The target is a bacterial DUF559 domain-containing protein.

Target sequence: MHNHKHLEERRKELRKSLTPAEASLWKSLQRKQLKNRKFRRQHSINNFIVDFYCASEKLIVELDGAVHLDFAQQNYDYERTQILENLGFRIIRFENKLIFENLPEVLENIASHFKD

Starting minibinder sequence: NSVYADVAEFLQDPNVTYADVEDLMPEMRDAGFDEDLIQRFEEGMIRKLLSPLSPDKERRLAALRARLAEVVERGGPPEEFLAIFEEYVAVLLE

Modelled complex:
């Protein structure tokens, strides 16, 4: 009944690796560590995959790389942002280097967007 | 939210990804879910994420999700939740 080799192949098909910055931030967000809010990583919203998402706050957190590829990418990112904001989500972004240089300030900033 | 509330919310969310499954499993383990049940749950969710379920299976799963949510809402005992959740996983794996 179970085929371990086929299941592992399916896991690979579905799994996405975290960047080092994403992994670092996730360690602080997982298990409701930030003010008891449930964050999800690599979650789907309107067919877009977002880096981090808190459903109760409708808050999306994304980590931006420094690399800027082309205008088609810029237009896609703009349209994606408009769609998500029109659905009522708030999107905040941090440069990857801030995760390594000042994680406490990143976490305070994220928490400042909570509706307490 | 208890882990049971988190599982019930997870099952109601049509947008869950495999990362969401991976992240829920250690919470279930810490709460004392049987390891075999957790592994069968993962397999069932992998199947669901890769292929649409039949309308009959979707209808049966929806009924079980409603029962799980009701148990959580009234603060029912963990053993009642787990029995319904085992049925849910069994239907996923059919």

Every structure and every effect on binding below is a computed prediction, presumably a reasonable guess but never a measurement.

Q: Explain what p.Thr17Tyr and p.Asp30Gln in the binder do to binding.

A: They are predicted to impair it severely. Binder Thr17, in a loop, hydrogen-bonds to the backbone of target Gln42 and rests against His43 and Ser44. Binder Asp30, in helix 2, forms a salt bridge with target Arg31. The variant has no reliable docked position. Tyrosine may crowd the loop and glutamine gives up a charge pair, but their effects cannot be separated. The starting design remains the running best.

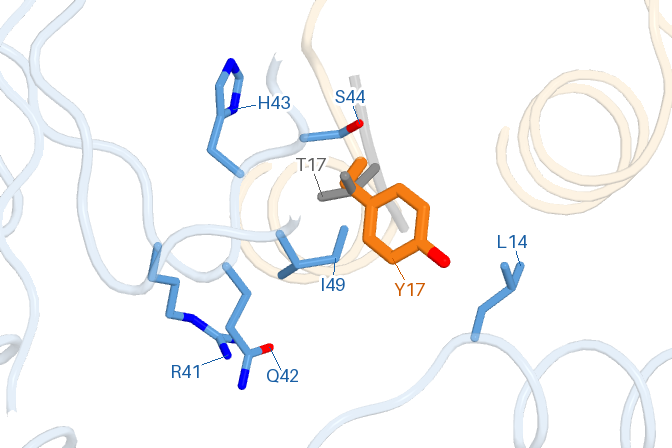
The p.Thr17Tyr swap near target Gln42, His43 and Ser44, with the old side chain gray, the new one orange and target residues blue. These views use one predicted model apiece and draw its polar contacts as dashes; the text counts only contacts that most of the models share.

Q: Is the variant with p.Leu24Gln and p.Gln39Arg a gain or a loss for binding?

A: A predicted gain. In binder helix 2, Leu24 has no lasting partner, whereas Gln24 hydrogen-bonds to target Lys38. In helix 3, Gln39 grazes target Arg11, and Arg39 makes no persistent contact. An amide that accepts a bond from lysine is the likelier cause, though neither swap is tested alone. Both are carried forward.

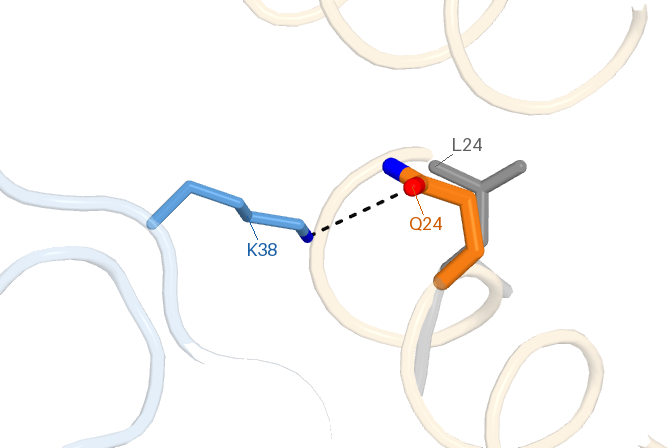
The p.Leu24Gln swap beside target Lys38.

Q: Frankly, are p.Asn15Leu and p.Asp20Thr bad news for binding?

A: Yes, modelled binding suffers. Binder Asp20, in helix 2, forms a salt bridge with target Arg40 and a hydrogen bond with His43, while Thr20 merely leans on Arg40. Binder loop residue 15 trades contact with target Ser44 for contact with Phe48 and a backbone hydrogen bond to Gln42. Binder Asp6, Glu9 and Gln24 now engage target Arg40, with Gln24 leaving Lys38. These gains apparently fail to repay the lost polar contacts, and both swaps are dropped.

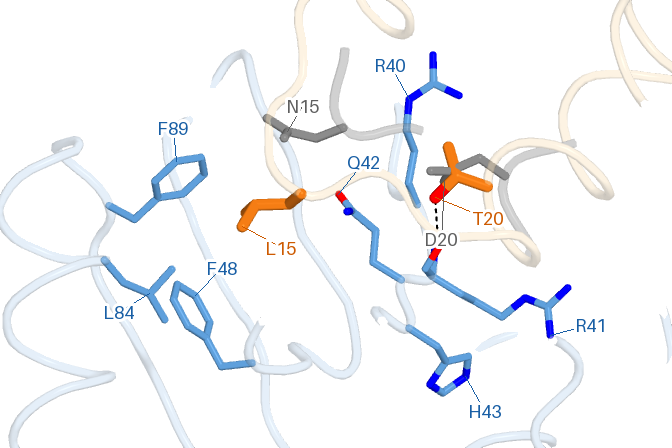
The p.Asp20Thr and p.Asn15Leu swaps among target Arg40, Gln42, His43 and Phe48.

Q: Were the binder to carry p.Glu27Gln and p.Glu42Lys, how would it fare relative to the running best?

A: It is predicted to fare far worse. Binder Glu27 (helix 2) pairs with target Lys38, and binder Glu42 (helix 3) with target Arg11. One swap neutralizes an acid and the other reverses a charge, which plausibly suits this basic surface poorly. No trustworthy arrangement of the complex emerges, so the running best stands.

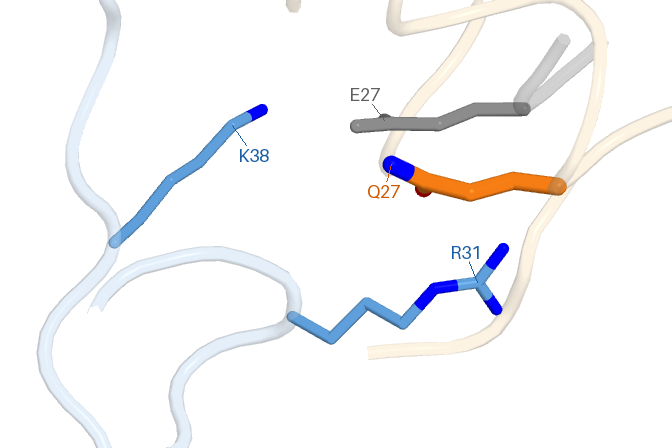
The p.Glu27Gln swap near target Arg31 and Lys38.

Q: State how p.Asn15Leu and p.Ala19Gln alter the interaction with the target.

A: The computed interaction is diminished. Binder residue 15 still touches target Ser44, and residue 19, in helix 2, still touches target Arg41. The losses fall on their neighbours: binder Thr17 lets go of target Gln42 and His43, and binder Tyr18 loses its hydrogen bond to target Arg15. A greasier loop residue or a longer side chain at 19 may shift this segment. Neither is kept.

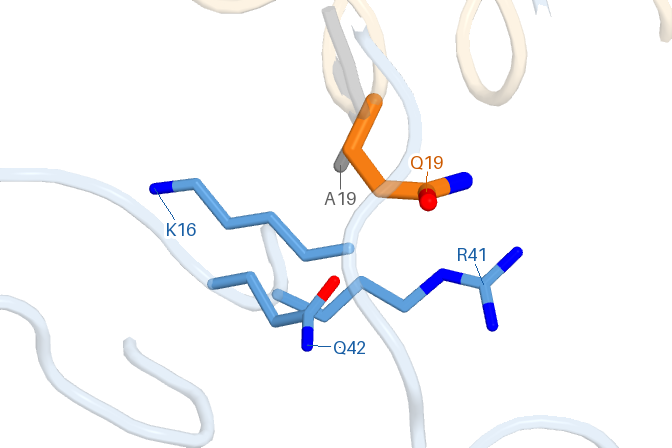
The p.Ala19Gln swap near target Lys16, Arg41 and Gln42.

Q: Explain what p.Tyr18Gln and p.Glu42Tyr do to binding.

A: They greatly impair predicted binding. Binder Tyr18, in helix 2, lies against target Arg11, Leu14 and Arg15 and hydrogen-bonds to Arg15, while binder Glu42 pairs with that same Arg11. The variant cannot be placed with confidence and is discarded. Removing both the ring at 18 and the acid at 42 probably undermines the hold on this patch.

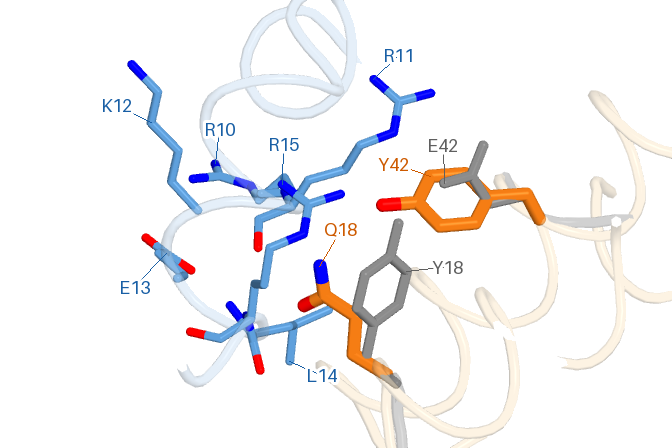
The p.Tyr18Gln and p.Glu42Tyr swaps, laid onto the earlier design's pose, near target Arg11, Leu14 and Arg15.

Q: Would you call p.Tyr18Val with p.Asp23Glu a gain or a loss?

A: A large predicted loss. Binder Asp23, in helix 2, sits against target Trp26 and Arg41 and forms a salt bridge with the arginine. Glutamate keeps the charge but may overreach, and valine probably cannot cover the surface that binder Tyr18 does. With no dependable docking, both explanations remain guesses. The running best stays.

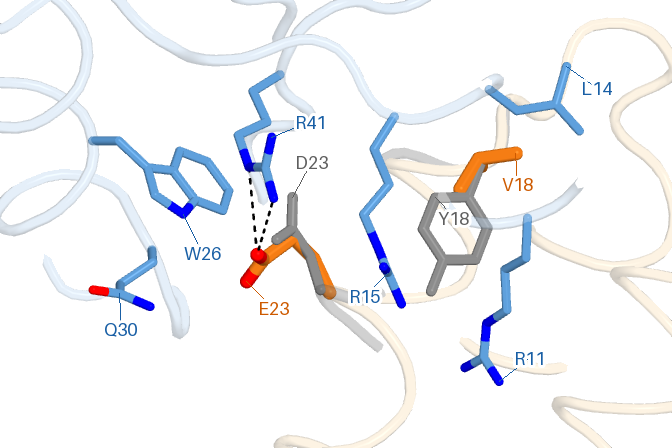
The p.Asp23Glu and p.Tyr18Val swaps among target Leu14, Arg15, Trp26 and Arg41.

Q: Are p.Thr17Ala and p.Asp23Trp bad news for binding?

A: Yes, computed binding suffers badly. Alanine lacks the hydroxyl that binder Thr17 can offer the backbone of target Gln42. Tryptophan puts a bulky neutral ring where a small acid meets target Arg41. Either could explain why the variant finds no convincing seat, and neither is retained.

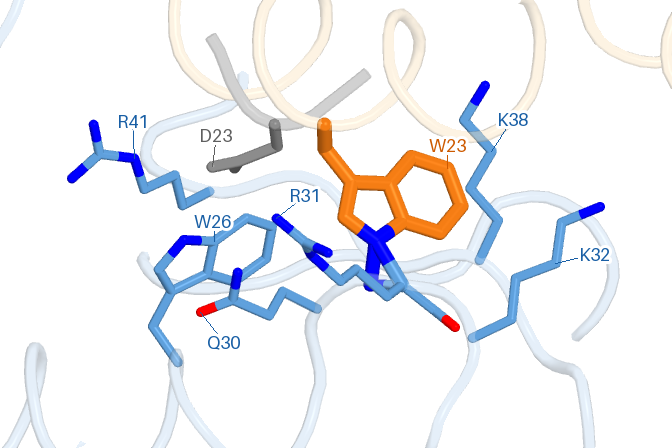
The p.Asp23Trp swap near target Trp26, Arg31 and Arg41.

Q: With p.Asp20Tyr and p.Pro26Gln, how would the binder compare with the running best?

A: It is expected to bind worse. Binder Tyr20 still touches target Arg40 and His43 and hydrogen-bonds to Arg40, but it lacks the aspartate's salt bridge and its bond to His43. In binder helix 2, Gln26 rests on target Arg31, which proline only brushes. Binder Glu9 and Glu27 gain salt bridges to target Arg40 and Lys32 respectively, while binder Tyr18 loses its bond to target Arg15. A ring may fit position 20 poorly, though the evidence is mixed. The variant is set aside.

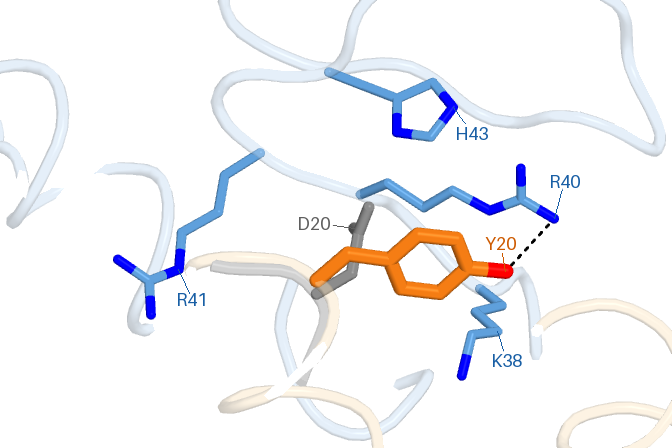
The p.Asp20Tyr swap near target Arg40, Arg41 and His43.

Q: State how p.Asn1Asp and p.Asp20Asn alter the interaction.

A: The modelled interaction is enhanced. Binder Asn20 gives up the salt bridge to target Arg40 but still touches it, keeps the bond to His43 and adds a hydrogen bond to the backbone of target Arg41. Unlike aspartate, its amide can donate to a backbone carbonyl, which may suit this strand. Binder residue 1 keeps its backbone bond to target Lys32, and its new negative charge could also help. Elsewhere, binder Ala19 reaches target Gln42 and binder Gln24 switches from target Lys38 to Arg40. Possible costs are that binder Tyr18 loses its bond to target Arg15 and binder Arg47 nears the like-charged target Arg10. Both swaps join the running best.

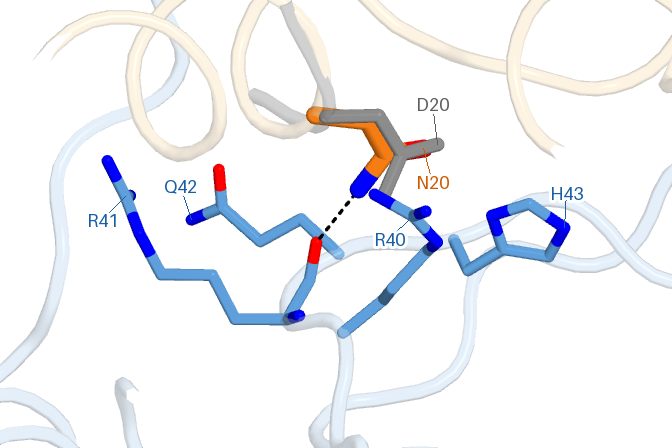
The p.Asp20Asn swap beside target Arg40, Arg41, Gln42 and His43.

Q: Explain what p.Glu27Asn and p.Glu42Lys do to binding.

A: They are predicted to weaken it sharply. The acids that pair with target Lys38 and Arg11 are again removed, and again no credible complex forms. Both such variants share binder Lys42, so repulsion from target Arg11 is a suspect, but both also neutralize binder position 27. The swaps are dropped.

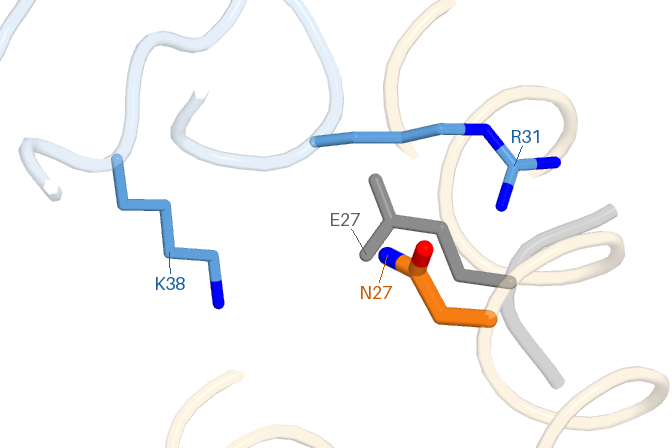
The p.Glu27Asn swap near target Arg31 and Lys38.

Q: In your view, is p.Lys57Ile with p.Glu86Arg a gain or a loss?

A: A computed gain. Binder positions 57 (helix 4) and 86 (helix 5) have no sustained contact with the target before or after. Binder Asn15 gains a backbone-to-backbone hydrogen bond with target Ser44, but the contacts do not explain how these swaps help. Both are carried forward.

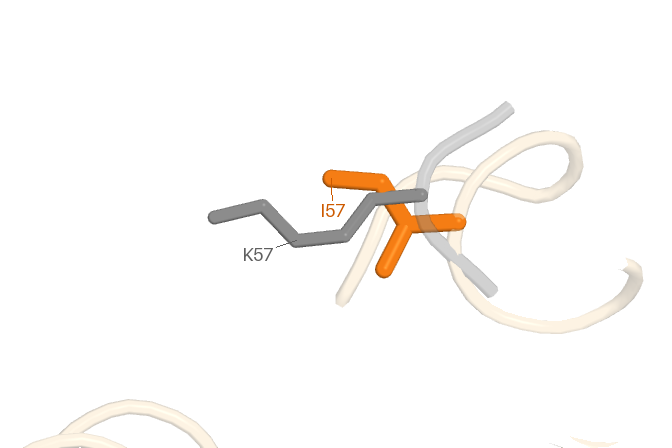
The p.Lys57Ile swap, with no target residue close enough to draw.

Q: Do p.Asp1Glu and p.Glu27Asp spell bad news for binding?

A: Yes, predicted binding falls steeply. Binder Glu1 loses the backbone bond to target Lys32 and only skims it. Binder Glu27 rests on target Arg31 and pairs with Lys38, whereas Asp27 forms salt bridges with both. Meanwhile, binder Asn15 and Gln24 lose their hydrogen bonds to target Ser44 and Arg40. The added charge pair may come at the cost of fit elsewhere. The running best holds.

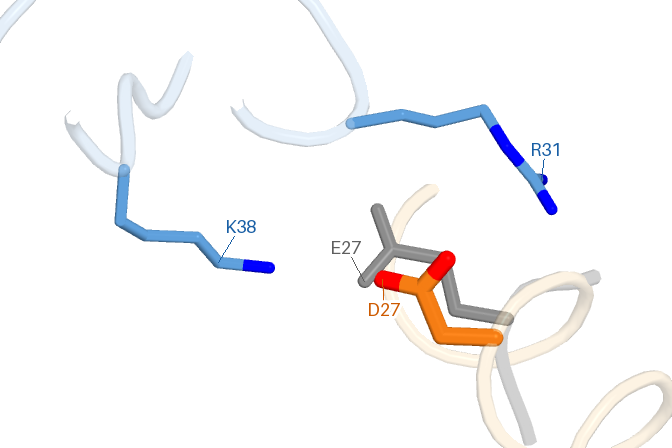
The p.Glu27Asp swap near target Arg31 and Lys38.

Q: Were the binder to carry p.Asp23Thr and p.Pro26Asp, how would it fare?

A: Far worse than the running best, by prediction. Binder Thr23 still touches target Trp26 but loses Arg41, salt bridge included. Binder Asp26, like proline, hardly reaches target Arg31. Binder Asn20 gains contact with target His43, but binder Asn15, Gln24 and Glu27 each lose an interaction. An acid at 26 seemingly cannot stand in for one at 23, and neither swap is kept.

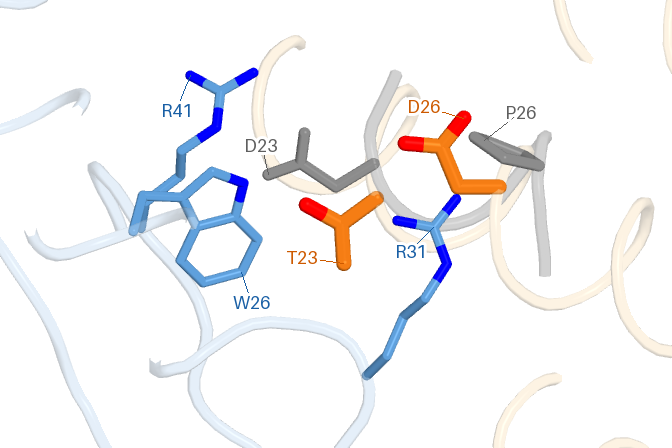
The p.Asp23Thr and p.Pro26Asp swaps near target Trp26, Arg31 and Arg41.

Q: State how p.Asp1Arg and p.Asp13Ala alter the interaction.

A: The modelled interaction is greatly diminished. Binder Arg1 keeps the backbone bond to target Lys32 but brings positive charge near it. In the binder's loop, Ala13 cannot make the aspartate's hydrogen bond to target His43, and nearby binder Asn15, Thr17 and Asn20 shed contacts too. Binder Asp6 and Glu9 pick up target Arg40, yet repulsion or a loosened loop may outweigh that. The variant is discarded.

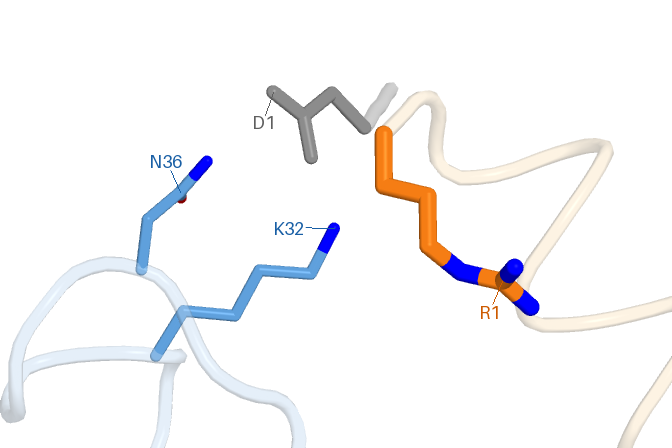
The p.Asp1Arg swap near target Lys32 and Asn36.

Q: Explain what p.Tyr18Gln and p.Glu22Gln do to binding.

A: They severely impair computed binding. Binder Tyr18 covers target Arg11, Leu14 and Arg15, and binder Glu22, also in helix 2, bridges target Arg15 and Arg41. Neither glutamine holds a contact. In binder helix 3, Ile46 and Leu49 come away from target Leu14, and Ile46 from target Arg10, suggesting that the ring, the acid or both help seat this hydrophobic patch. The swaps are not kept.

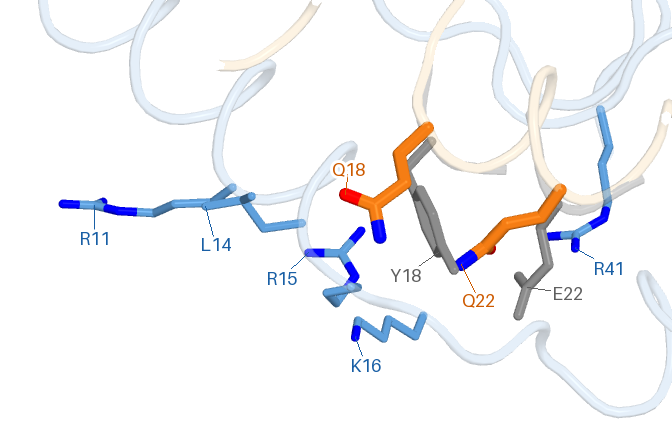
The p.Tyr18Gln and p.Glu22Gln swaps among target Arg11, Leu14, Arg15 and Arg41.

Q: Is p.Asn20Asp with p.Glu27Asp a gain or a loss?

A: A large predicted loss. Binder Asp20 hydrogen-bonds to target His43 but lacks the asparagine's contact with Arg40 and its bond to the Arg41 backbone. Binder Asp27 again pairs with target Arg31 as well as Lys38. Binder Asp13, Gln24 and Pro26 gain contacts, but Asn15 and Thr17 lose their bonds to the target backbone. Both Asp27 variants fare badly, which casts suspicion on the shorter acid without isolating it. The running best is unchanged.

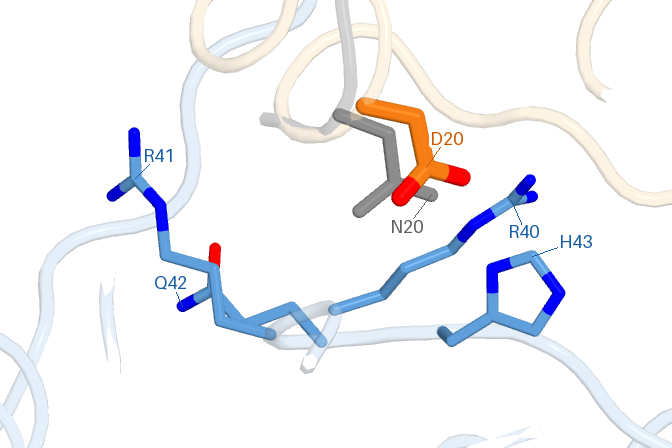
The p.Asn20Asp swap beside target Arg40, Arg41, Gln42 and His43.

The overall best design carries p.Asn1Asp, p.Asp20Asn, p.Leu24Gln, p.Gln39Arg, p.Lys57Ile and p.Glu86Arg. It is predicted to bind far better than the start, with a confidently modelled interface.

Final sequence: DSVYADVAEFLQDPNVTYANVEDQMPEMRDAGFDEDLIRRFEEGMIRKLLSPLSPDIERRLAALRARLAEVVERGGPPEEFLAIFREYVAVLLE

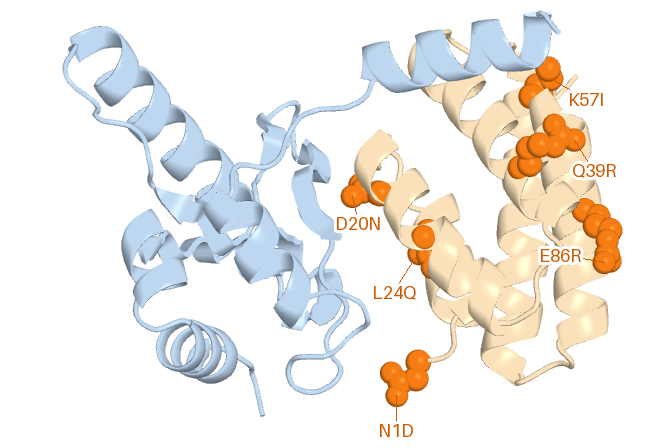
The whole final complex, with the target pale blue, the binder pale orange and the side chains that differ from the start as orange spheres.

Against this target, the predictions favor well-placed acids facing its basic residues. Binder Glu22 meets target Arg15 and Arg41, and binder Asp23, Glu27, Asp30 and Glu42 meet target Arg41, Lys38, Arg31 and Arg11 respectively. They also favor an aromatic Tyr18 and hydrophobic Ile46, Leu49 and Leu50 on the binder, gathered around target Leu14. Along the target strand from Arg40 to Ser44, they favor compact hydrogen-bonding residues, namely binder Asp13, Asn15, Thr17 and Asn20, supported by Gln24. At position 20, a neutral amide appears to serve better than another acid.

Because the swaps come in pairs, individual blame is uncertain. Still, the predictions argue against bulky rings at binder positions 17, 20 and 23, leucine at 15, and removing the ring at 18. They also discourage neutralizing or reversing the interface acids, and even changing their length at 23 or 27.